# Reading the interface between a minibinder and ICEBs1 excisionase

The target is ICEBs1 excisionase from Bacillota, taken here as this sequence: MHEEFKEGYQEIKDQYFIFVDEVMSMLKVSKGKAYELMRSMNGELKKKGYYTVAGRVPRKYFMERCGVMR

The starting design is a minibinder of 79 residues: QVNIDEENPSPEDVEMKVREIYEEALKESKSKKETRKRYLKRAKKELGFIRKKFKKKYGYELDDMIEQVLYDMEEEYGQ

Modelled complex:
């Protein structure tokens, strides 16, 4: 029970952010290229005054910038 | 030298620490492959003690930051 609840919490967190494995899969790029794109998007967000963390990108921003939103 | 507070690890301090680790690995290494291997091994070993607390507090895998910094530093140092 606690392990299932913990797993559900993690899935909710992944809903708001995107990480390298999904970037690679969605754009069909190498890990290096995926991290390059993530660094670029976080850099753009920093210049706009947003707080960013290395290794993740807000999912909504990624979808908008890469044209993968439907 | 950046020291990580186990009770209150901040993402900014952790990033600063892993950047230090990369710079040391670069100085000790003769190739890009050796630098990567030394960096990843040392970063995961030195920061393993905050892994659970970091994820609980920020909802974020420490290893994702460690790997992002690796690629950032390689670009910055022309590797």
């Amino acid at each position: 029970m606690h392990e299932e609840f913990k797993e559900g919490y993690q899935e909710i967190k992944d809903q708001y952010f995107i990480f390298v494995d999904e970037v690679m899969s969605m754009l069909k790029v190498s890990k290096g290229k995926a991290y390059e794109l993530m660094r670029s998007m976080n850099g753009e967000l920093k210049k706009k005054g947003y707080y960013t963390v290395a290794g993740r990108v807000p999912r909504k921003y990624f979808m908008e910038r890469c044209g993968v939103m439907r | 030298q950046v020291n990580i507070d186990e009770e209150n690890p901040s993402p900014e301090d952790v990033e600063m620490k892993v950047r230090e680790i990369y710079e040391e690995a670069l100085k000790e290494s003769k190739s890009k492959k050796e630098t990567r291997k030394r960096y990843l091994k040392r970063a995961k070993k030195e920061l393993g003690f905050i892994r659970k607390k970091f994820k609980k507090k920020y909802g974020y895998e420490l290893d994702d930051m460690i790997e992002q910094v690796l690629y950032d530093m390689e670009e910055e140092y022309g590797q």

The site on the target has a helical part, including K31, G32, Y35 and R39, and a loop part, including F19, V53, A54, G55 and R56. The starting binder lays its third helix across this surface, with further contacts from its first two helices and the loop before helix 3. All structures and outcomes here are computational predictions, and none has been tested in the laboratory.

## Helix 3 and the target's helical face

The binder's E76 lies against the target's R39 and forms a salt bridge with it. What happens when E76R reverses its charge?

The mutation is predicted to weaken binding, so the starting design stays. The variant cannot be placed reliably on the target, but a likely explanation is that an attractive pair has become two arginines that repel each other.

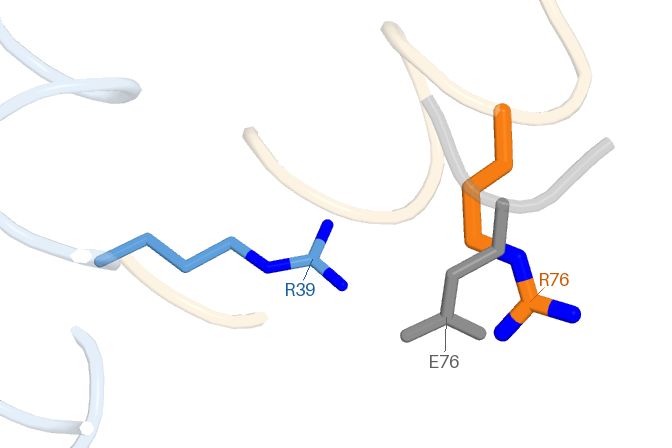
E76R is overlaid on the earlier pose beside target R39, with the old side chain gray, the new one orange and the target's residues blue. Throughout, dashed lines are the polar contacts of just the one model drawn; the text goes by what most predictions agree on, which may be fewer bonds.

In the same helix, M65 only grazes the target's V53 and A54, while Y71 rests on the target's K31, G32 and Y35. How do M65F and Y71N fare together?

The pair is predicted to bind far worse and is dropped. No dependable bound structure emerges. Glycine leaves an open patch on a helix that an aromatic ring can cover, so losing the tyrosine over G32 may be costly, although this trial cannot separate the two mutations.

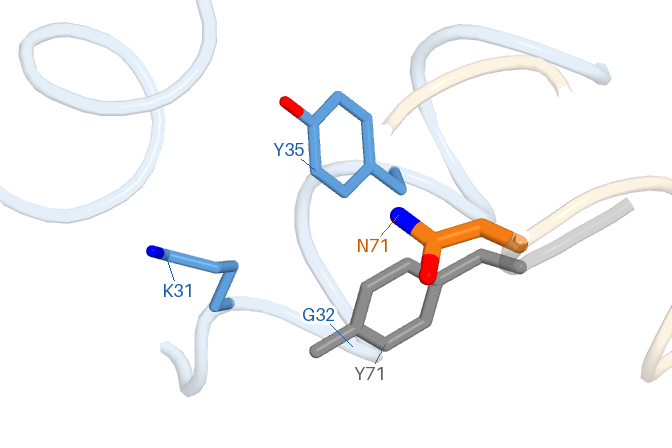
Y71N is laid onto the earlier pose, with target K31, G32 and Y35.

The binder's Q68 sits against the target's Y35, A54 and G55 and makes a hydrogen bond to the backbone of Y35. What does Q68E do?

It is predicted to weaken binding, and glutamine is retained. The new contacts are uncertain. Glutamate has nearly the same shape, but it cannot donate a hydrogen bond to a backbone carbonyl, and its charge may be hard to accommodate between the two proteins.

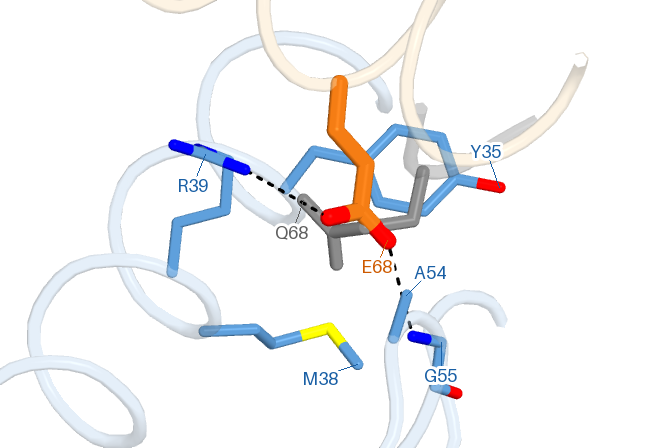
Q68E is shown with target Y35, M38, R39, A54 and G55.

## The loop before helix 3

The binder's Y60 touches the target's F19, V53 and R56 and forms a hydrogen bond to the backbone of A54. What should we expect from Y60I?

This variant is predicted to bind far better and becomes the best design so far. I60 settles against V53 alone, without the hydrogen bond. A compact hydrophobic side chain may suit that valine and let the neighboring helix seat more comfortably, but the contacts themselves do not explain so large a gain.

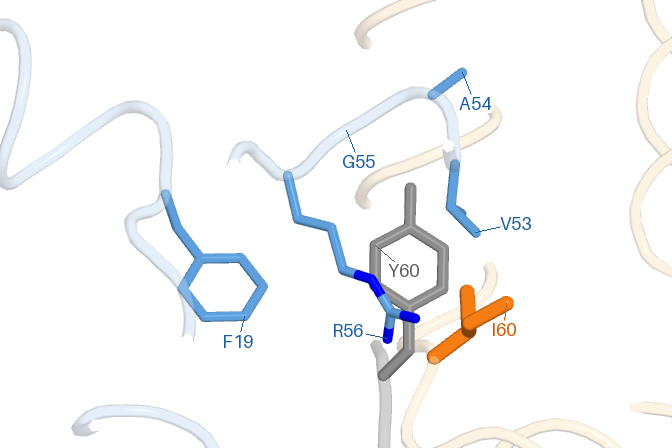
Y60I is shown with target F19, V53, A54, G55 and R56.

## The middle of helix 3

The binder's D64 makes only glancing contact with the target's F19, Y35 and G55, and its Y71 still covers K31, G32 and Y35. Where do D64K and Y71E take the design?

Together they are predicted to weaken binding greatly, and neither is kept. The binder's position becomes uncertain. A glutamate near the target's K31 could in principle form a salt bridge, but it may be a poor substitute for the ring's broad surface. The charge reversal at 64 could also contribute.

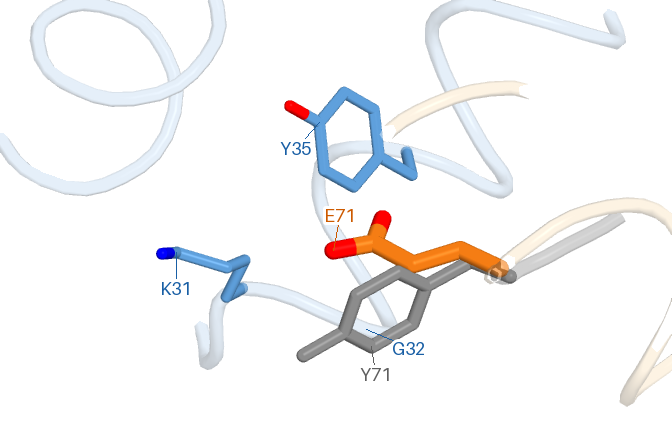
Y71E is superimposed on the earlier pose, with target K31, G32 and Y35.

The binder's E67 lies against the target's K31 and Y35, forming a salt bridge with the lysine and a hydrogen bond with the tyrosine. How does E67I compare?

It is predicted to bind far worse, so E67 stays. There is no trustworthy arrangement to inspect, but isoleucine can make neither polar interaction, and any hydrophobic contact it offers apparently fails to compensate.

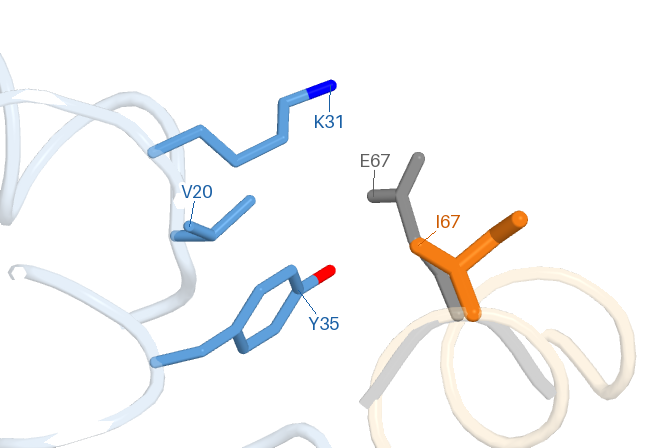
E67I is laid onto the earlier pose, with target V20, K31 and Y35.

Return to the binder's M65, at the edge of the target's V53 and A54, and Y71, on the target's K31, G32 and Y35. What follows from M65D with Y71S?

Binding is predicted to weaken sharply, and the pair is set aside. The complex has no clear geometry. Serine is probably too small to replace the ring, and aspartate brings a charge near nonpolar residues, so either mutation could be responsible.

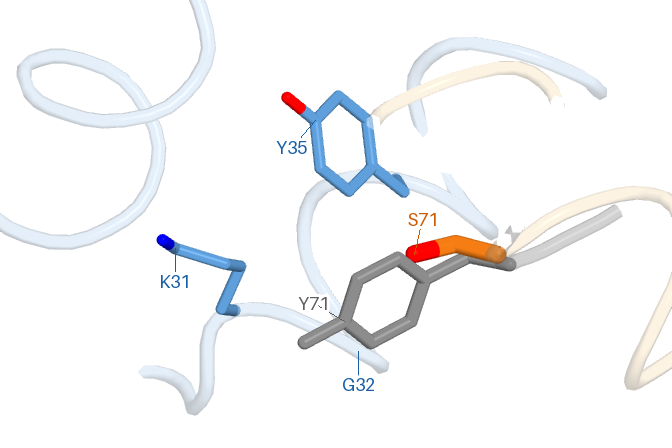
Y71S is overlaid on the earlier pose, with target K31, G32 and Y35.

F54, in the binder's second helix, has no consistent contact with the target, while D64 brushes the target's F19, Y35 and G55. What comes of combining F54L and D64N?

The combination is predicted to strengthen binding, and both mutations join Y60I in the best design so far. N64 now rests on F19 and G55, while L54 still makes no regular contact. Elsewhere, the binder's E75 is no longer close to the like charge of the target's E36. A neutral amide may sit more easily against F19 than a carboxylate does, though L54 could also help by adjusting the binder's fold.

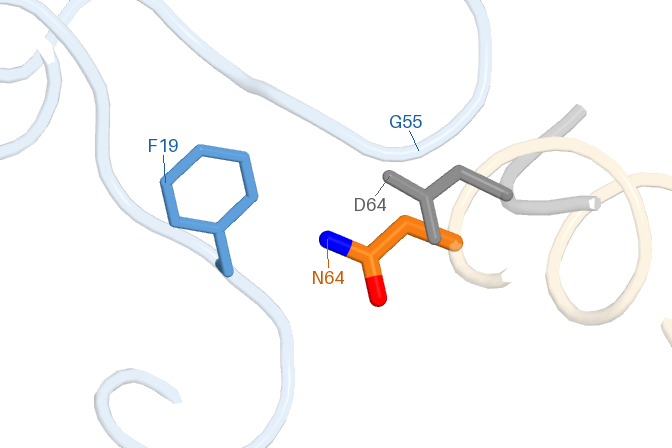
D64N is shown with target F19 and G55.

## Around the target's V53, A54 and G55

The binder's Q68 still contacts the target's Y35, A54 and G55, with its hydrogen bond to the Y35 backbone. How does the interface respond to Q68W?

The variant is predicted to bind far worse and is discarded. Its placement is unresolved. Tryptophan is probably too bulky to fit between the target's helix and loop while preserving the hydrogen bond.

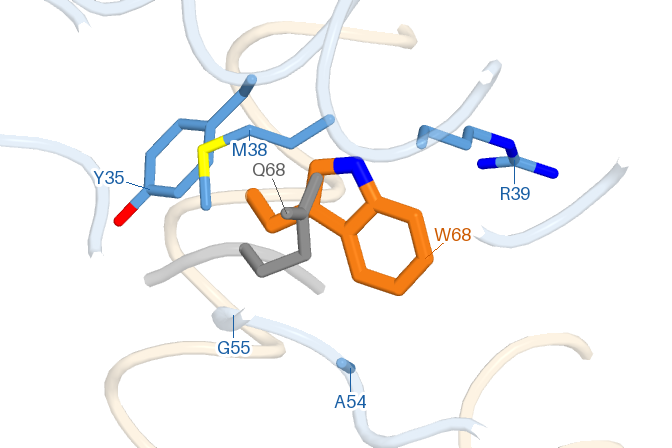
Q68W is shown with target Y35, M38, R39, A54 and G55.

In the binder's first helix, P11 lightly touches the target's Y51. What is the effect of P11F?

This mutation is predicted to strengthen binding and is carried forward. F11 lies against the target's V53, which the binder's I60 also contacts, so it plausibly extends a small hydrophobic cluster. The salt bridge from the binder's E75 to the target's R39, present at the start but since lost, also returns and may contribute.

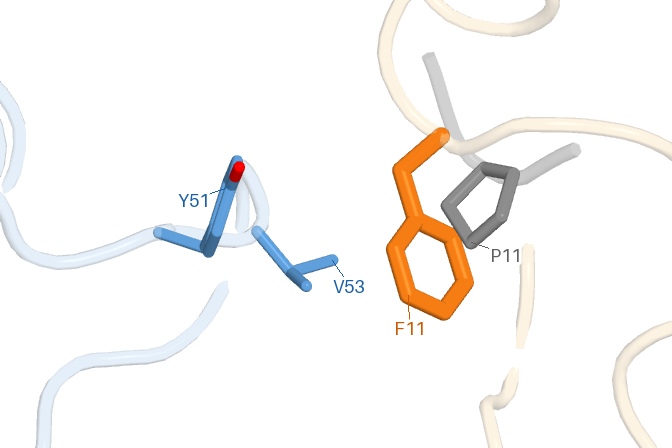
P11F is shown with target Y51 and V53.

The binder's Q68 and Y71 both touch the target's Y35, with Q68 also reaching A54 and G55, and Y71 reaching K31 and G32. What if Q68E and Y71K arrive together?

They are predicted to weaken binding greatly, and the best design so far is unchanged. No reliable contacts can be assigned. Beyond the likely loss of glutamine's hydrogen bond, lysine removes the ring and puts a positive charge near K31. Q68E alone has a smaller effect, but in a different design, so the comparison only suggests an added cost from Y71K.

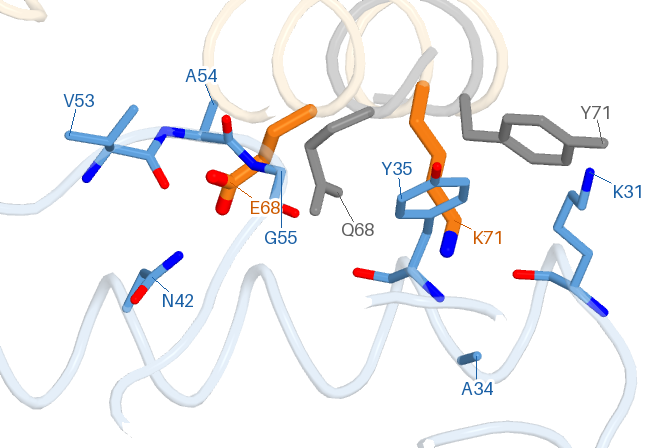
Q68E and Y71K are laid onto the earlier pose, with target K31, A34, Y35, N42, V53, A54 and G55.

The binder's N64 sits against the target's F19 and G55. Which way does N64Y move the prediction?

The tyrosine variant is predicted to bind far worse, so asparagine remains. The variant has no well-defined position on the target. Although a ring could in principle pair with F19, the space beside G55 may admit only a short side chain.

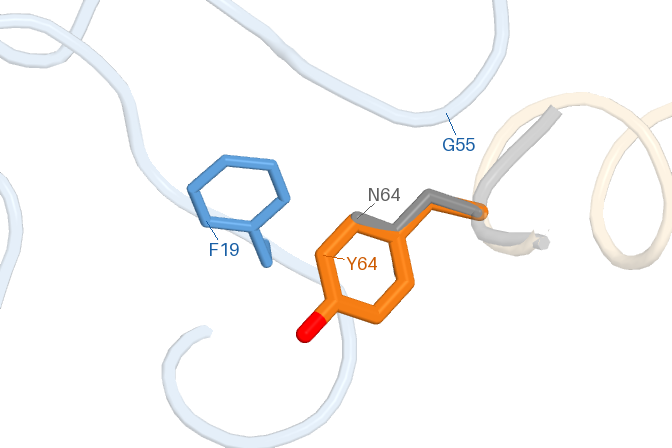
N64Y is superimposed on the earlier pose, with target F19 and G55.

The binder's I60 contacts the target's V53, and its M65 by now rests on the target's A54. What do I60D and M65W do together?

This pair is predicted to weaken binding severely and is not adopted. Where the new side chains would lie is unclear. Aspartate may disrupt the hydrophobic contact with V53, and tryptophan may crowd A54, but the trial isolates neither effect.

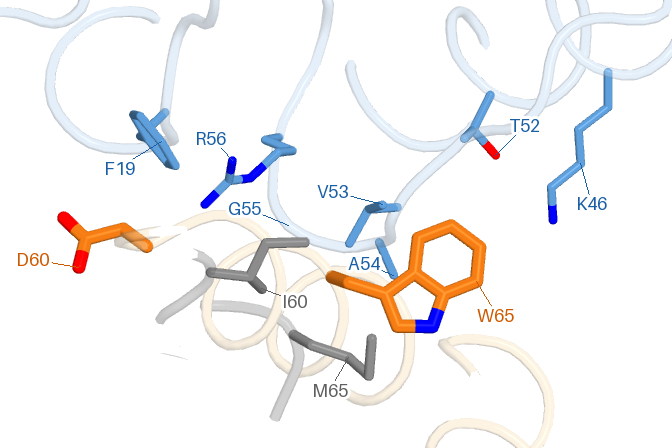
I60D and M65W are overlaid on the earlier pose, with target F19, K46, T52, V53, A54, G55 and R56.

Consider again the binder's Q68, lying among the target's Y35, A54 and G55 and hydrogen bonded to the Y35 backbone. How does Q68V fare?

It is predicted to bind far worse, and Q68 is kept. No convincing complex results. Valine's side chain is short and cannot form the hydrogen bond. Taken with glutamate and tryptophan, this suggests that the position needs glutamine's combination of reach, slim shape and a neutral hydrogen bond donor.

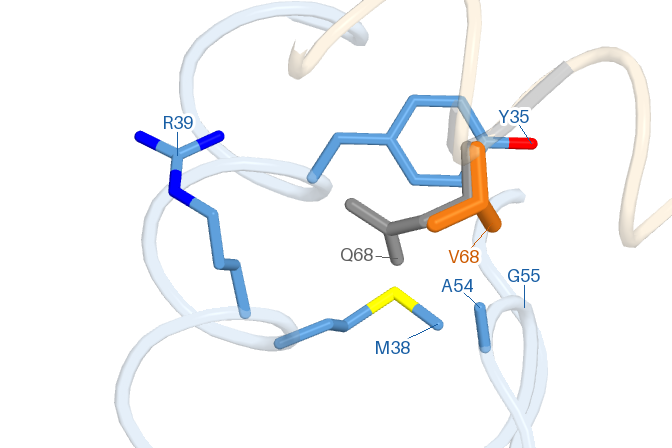
Q68V is shown with target Y35, M38, R39, A54 and G55.

## Beside the target's R39

In the best design so far, the binder's D72 lies against the target's R39 and forms a salt bridge with it. What happens with D72Q?

Binding is predicted to weaken greatly, so the aspartate stays. The new geometry is uncertain. Glutamine can accept a hydrogen bond from arginine, but it lacks the negative charge that probably matters here.

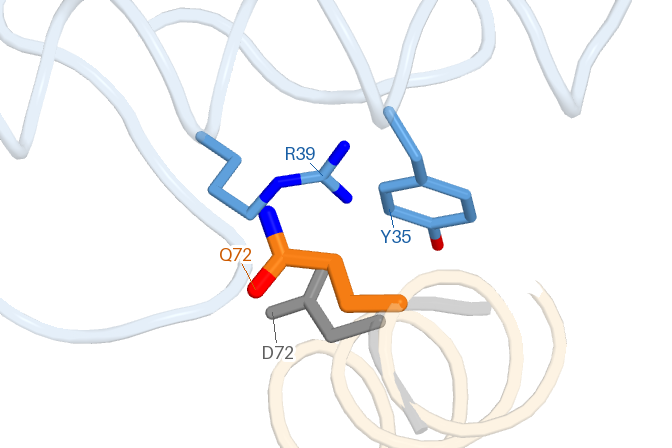
D72Q is laid onto the earlier pose, with target Y35 and R39.

Starting from that same salt bridge between the binder's D72 and the target's R39, what does D72F bring?

This variant is also predicted to bind far worse and is left behind. It cannot be positioned with confidence. Aromatic rings can stack on arginine, but both replacements at 72 remove the charge, which points to the salt bridge as the likely common loss.

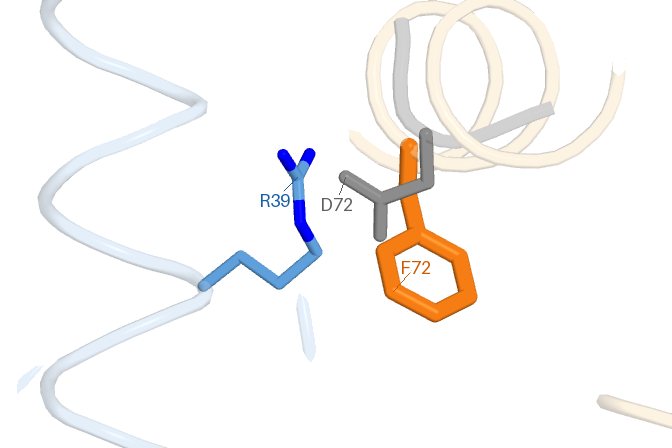
D72F is overlaid on the earlier pose beside target R39.

## The whole interface

The best design overall carries P11F, F54L, Y60I and D64N. It is predicted to bind far better than the starting design, and its interface is modelled with confidence.

Its sequence is: QVNIDEENPSFEDVEMKVREIYEEALKESKSKKETRKRYLKRAKKELGFIRKKLKKKYGIELDNMIEQVLYDMEEEYGQ

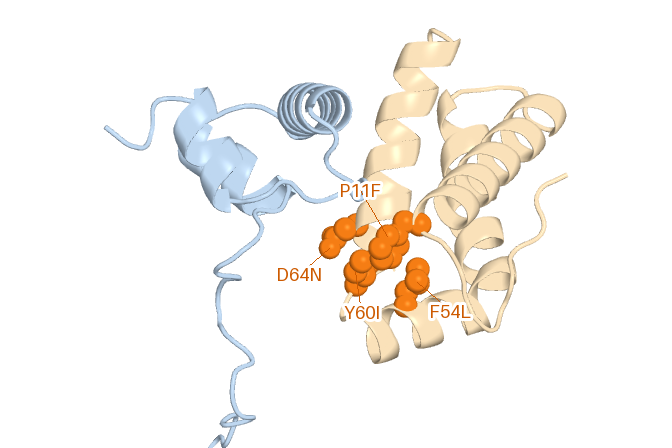
The final complex is shown with the target pale blue, the binder pale orange and the side chains that differ from the start as orange spheres.

What does this target want from a binder? Along its helical face, the predictions favor acidic partners for its basic residues: binder E67 for K31, with a hydrogen bond to Y35, and binder D72 for R39, accompanied by E75. They favor glutamine at binder position 68, reaching the target's Y35 backbone. Tyrosine at 71 also appears valuable over the target's K31, G32 and Y35, although it is only ever replaced alongside another mutation.

Against the target's loops, the predictions favor hydrophobic side chains on V53, supplied by binder F11 and I60. Binder M65 on A54 and a small neutral N64 against F19 and G55 complete the surface, with less direct evidence for each. The predictions argue against removing the charges at binder positions 67 and 72, placing arginine at 76, putting bulky rings at 64 or 68, and making 68 shorter or acidic. The paired mutations also caution against giving up the ring at 71 or bringing aspartate up to the target's V53 and A54.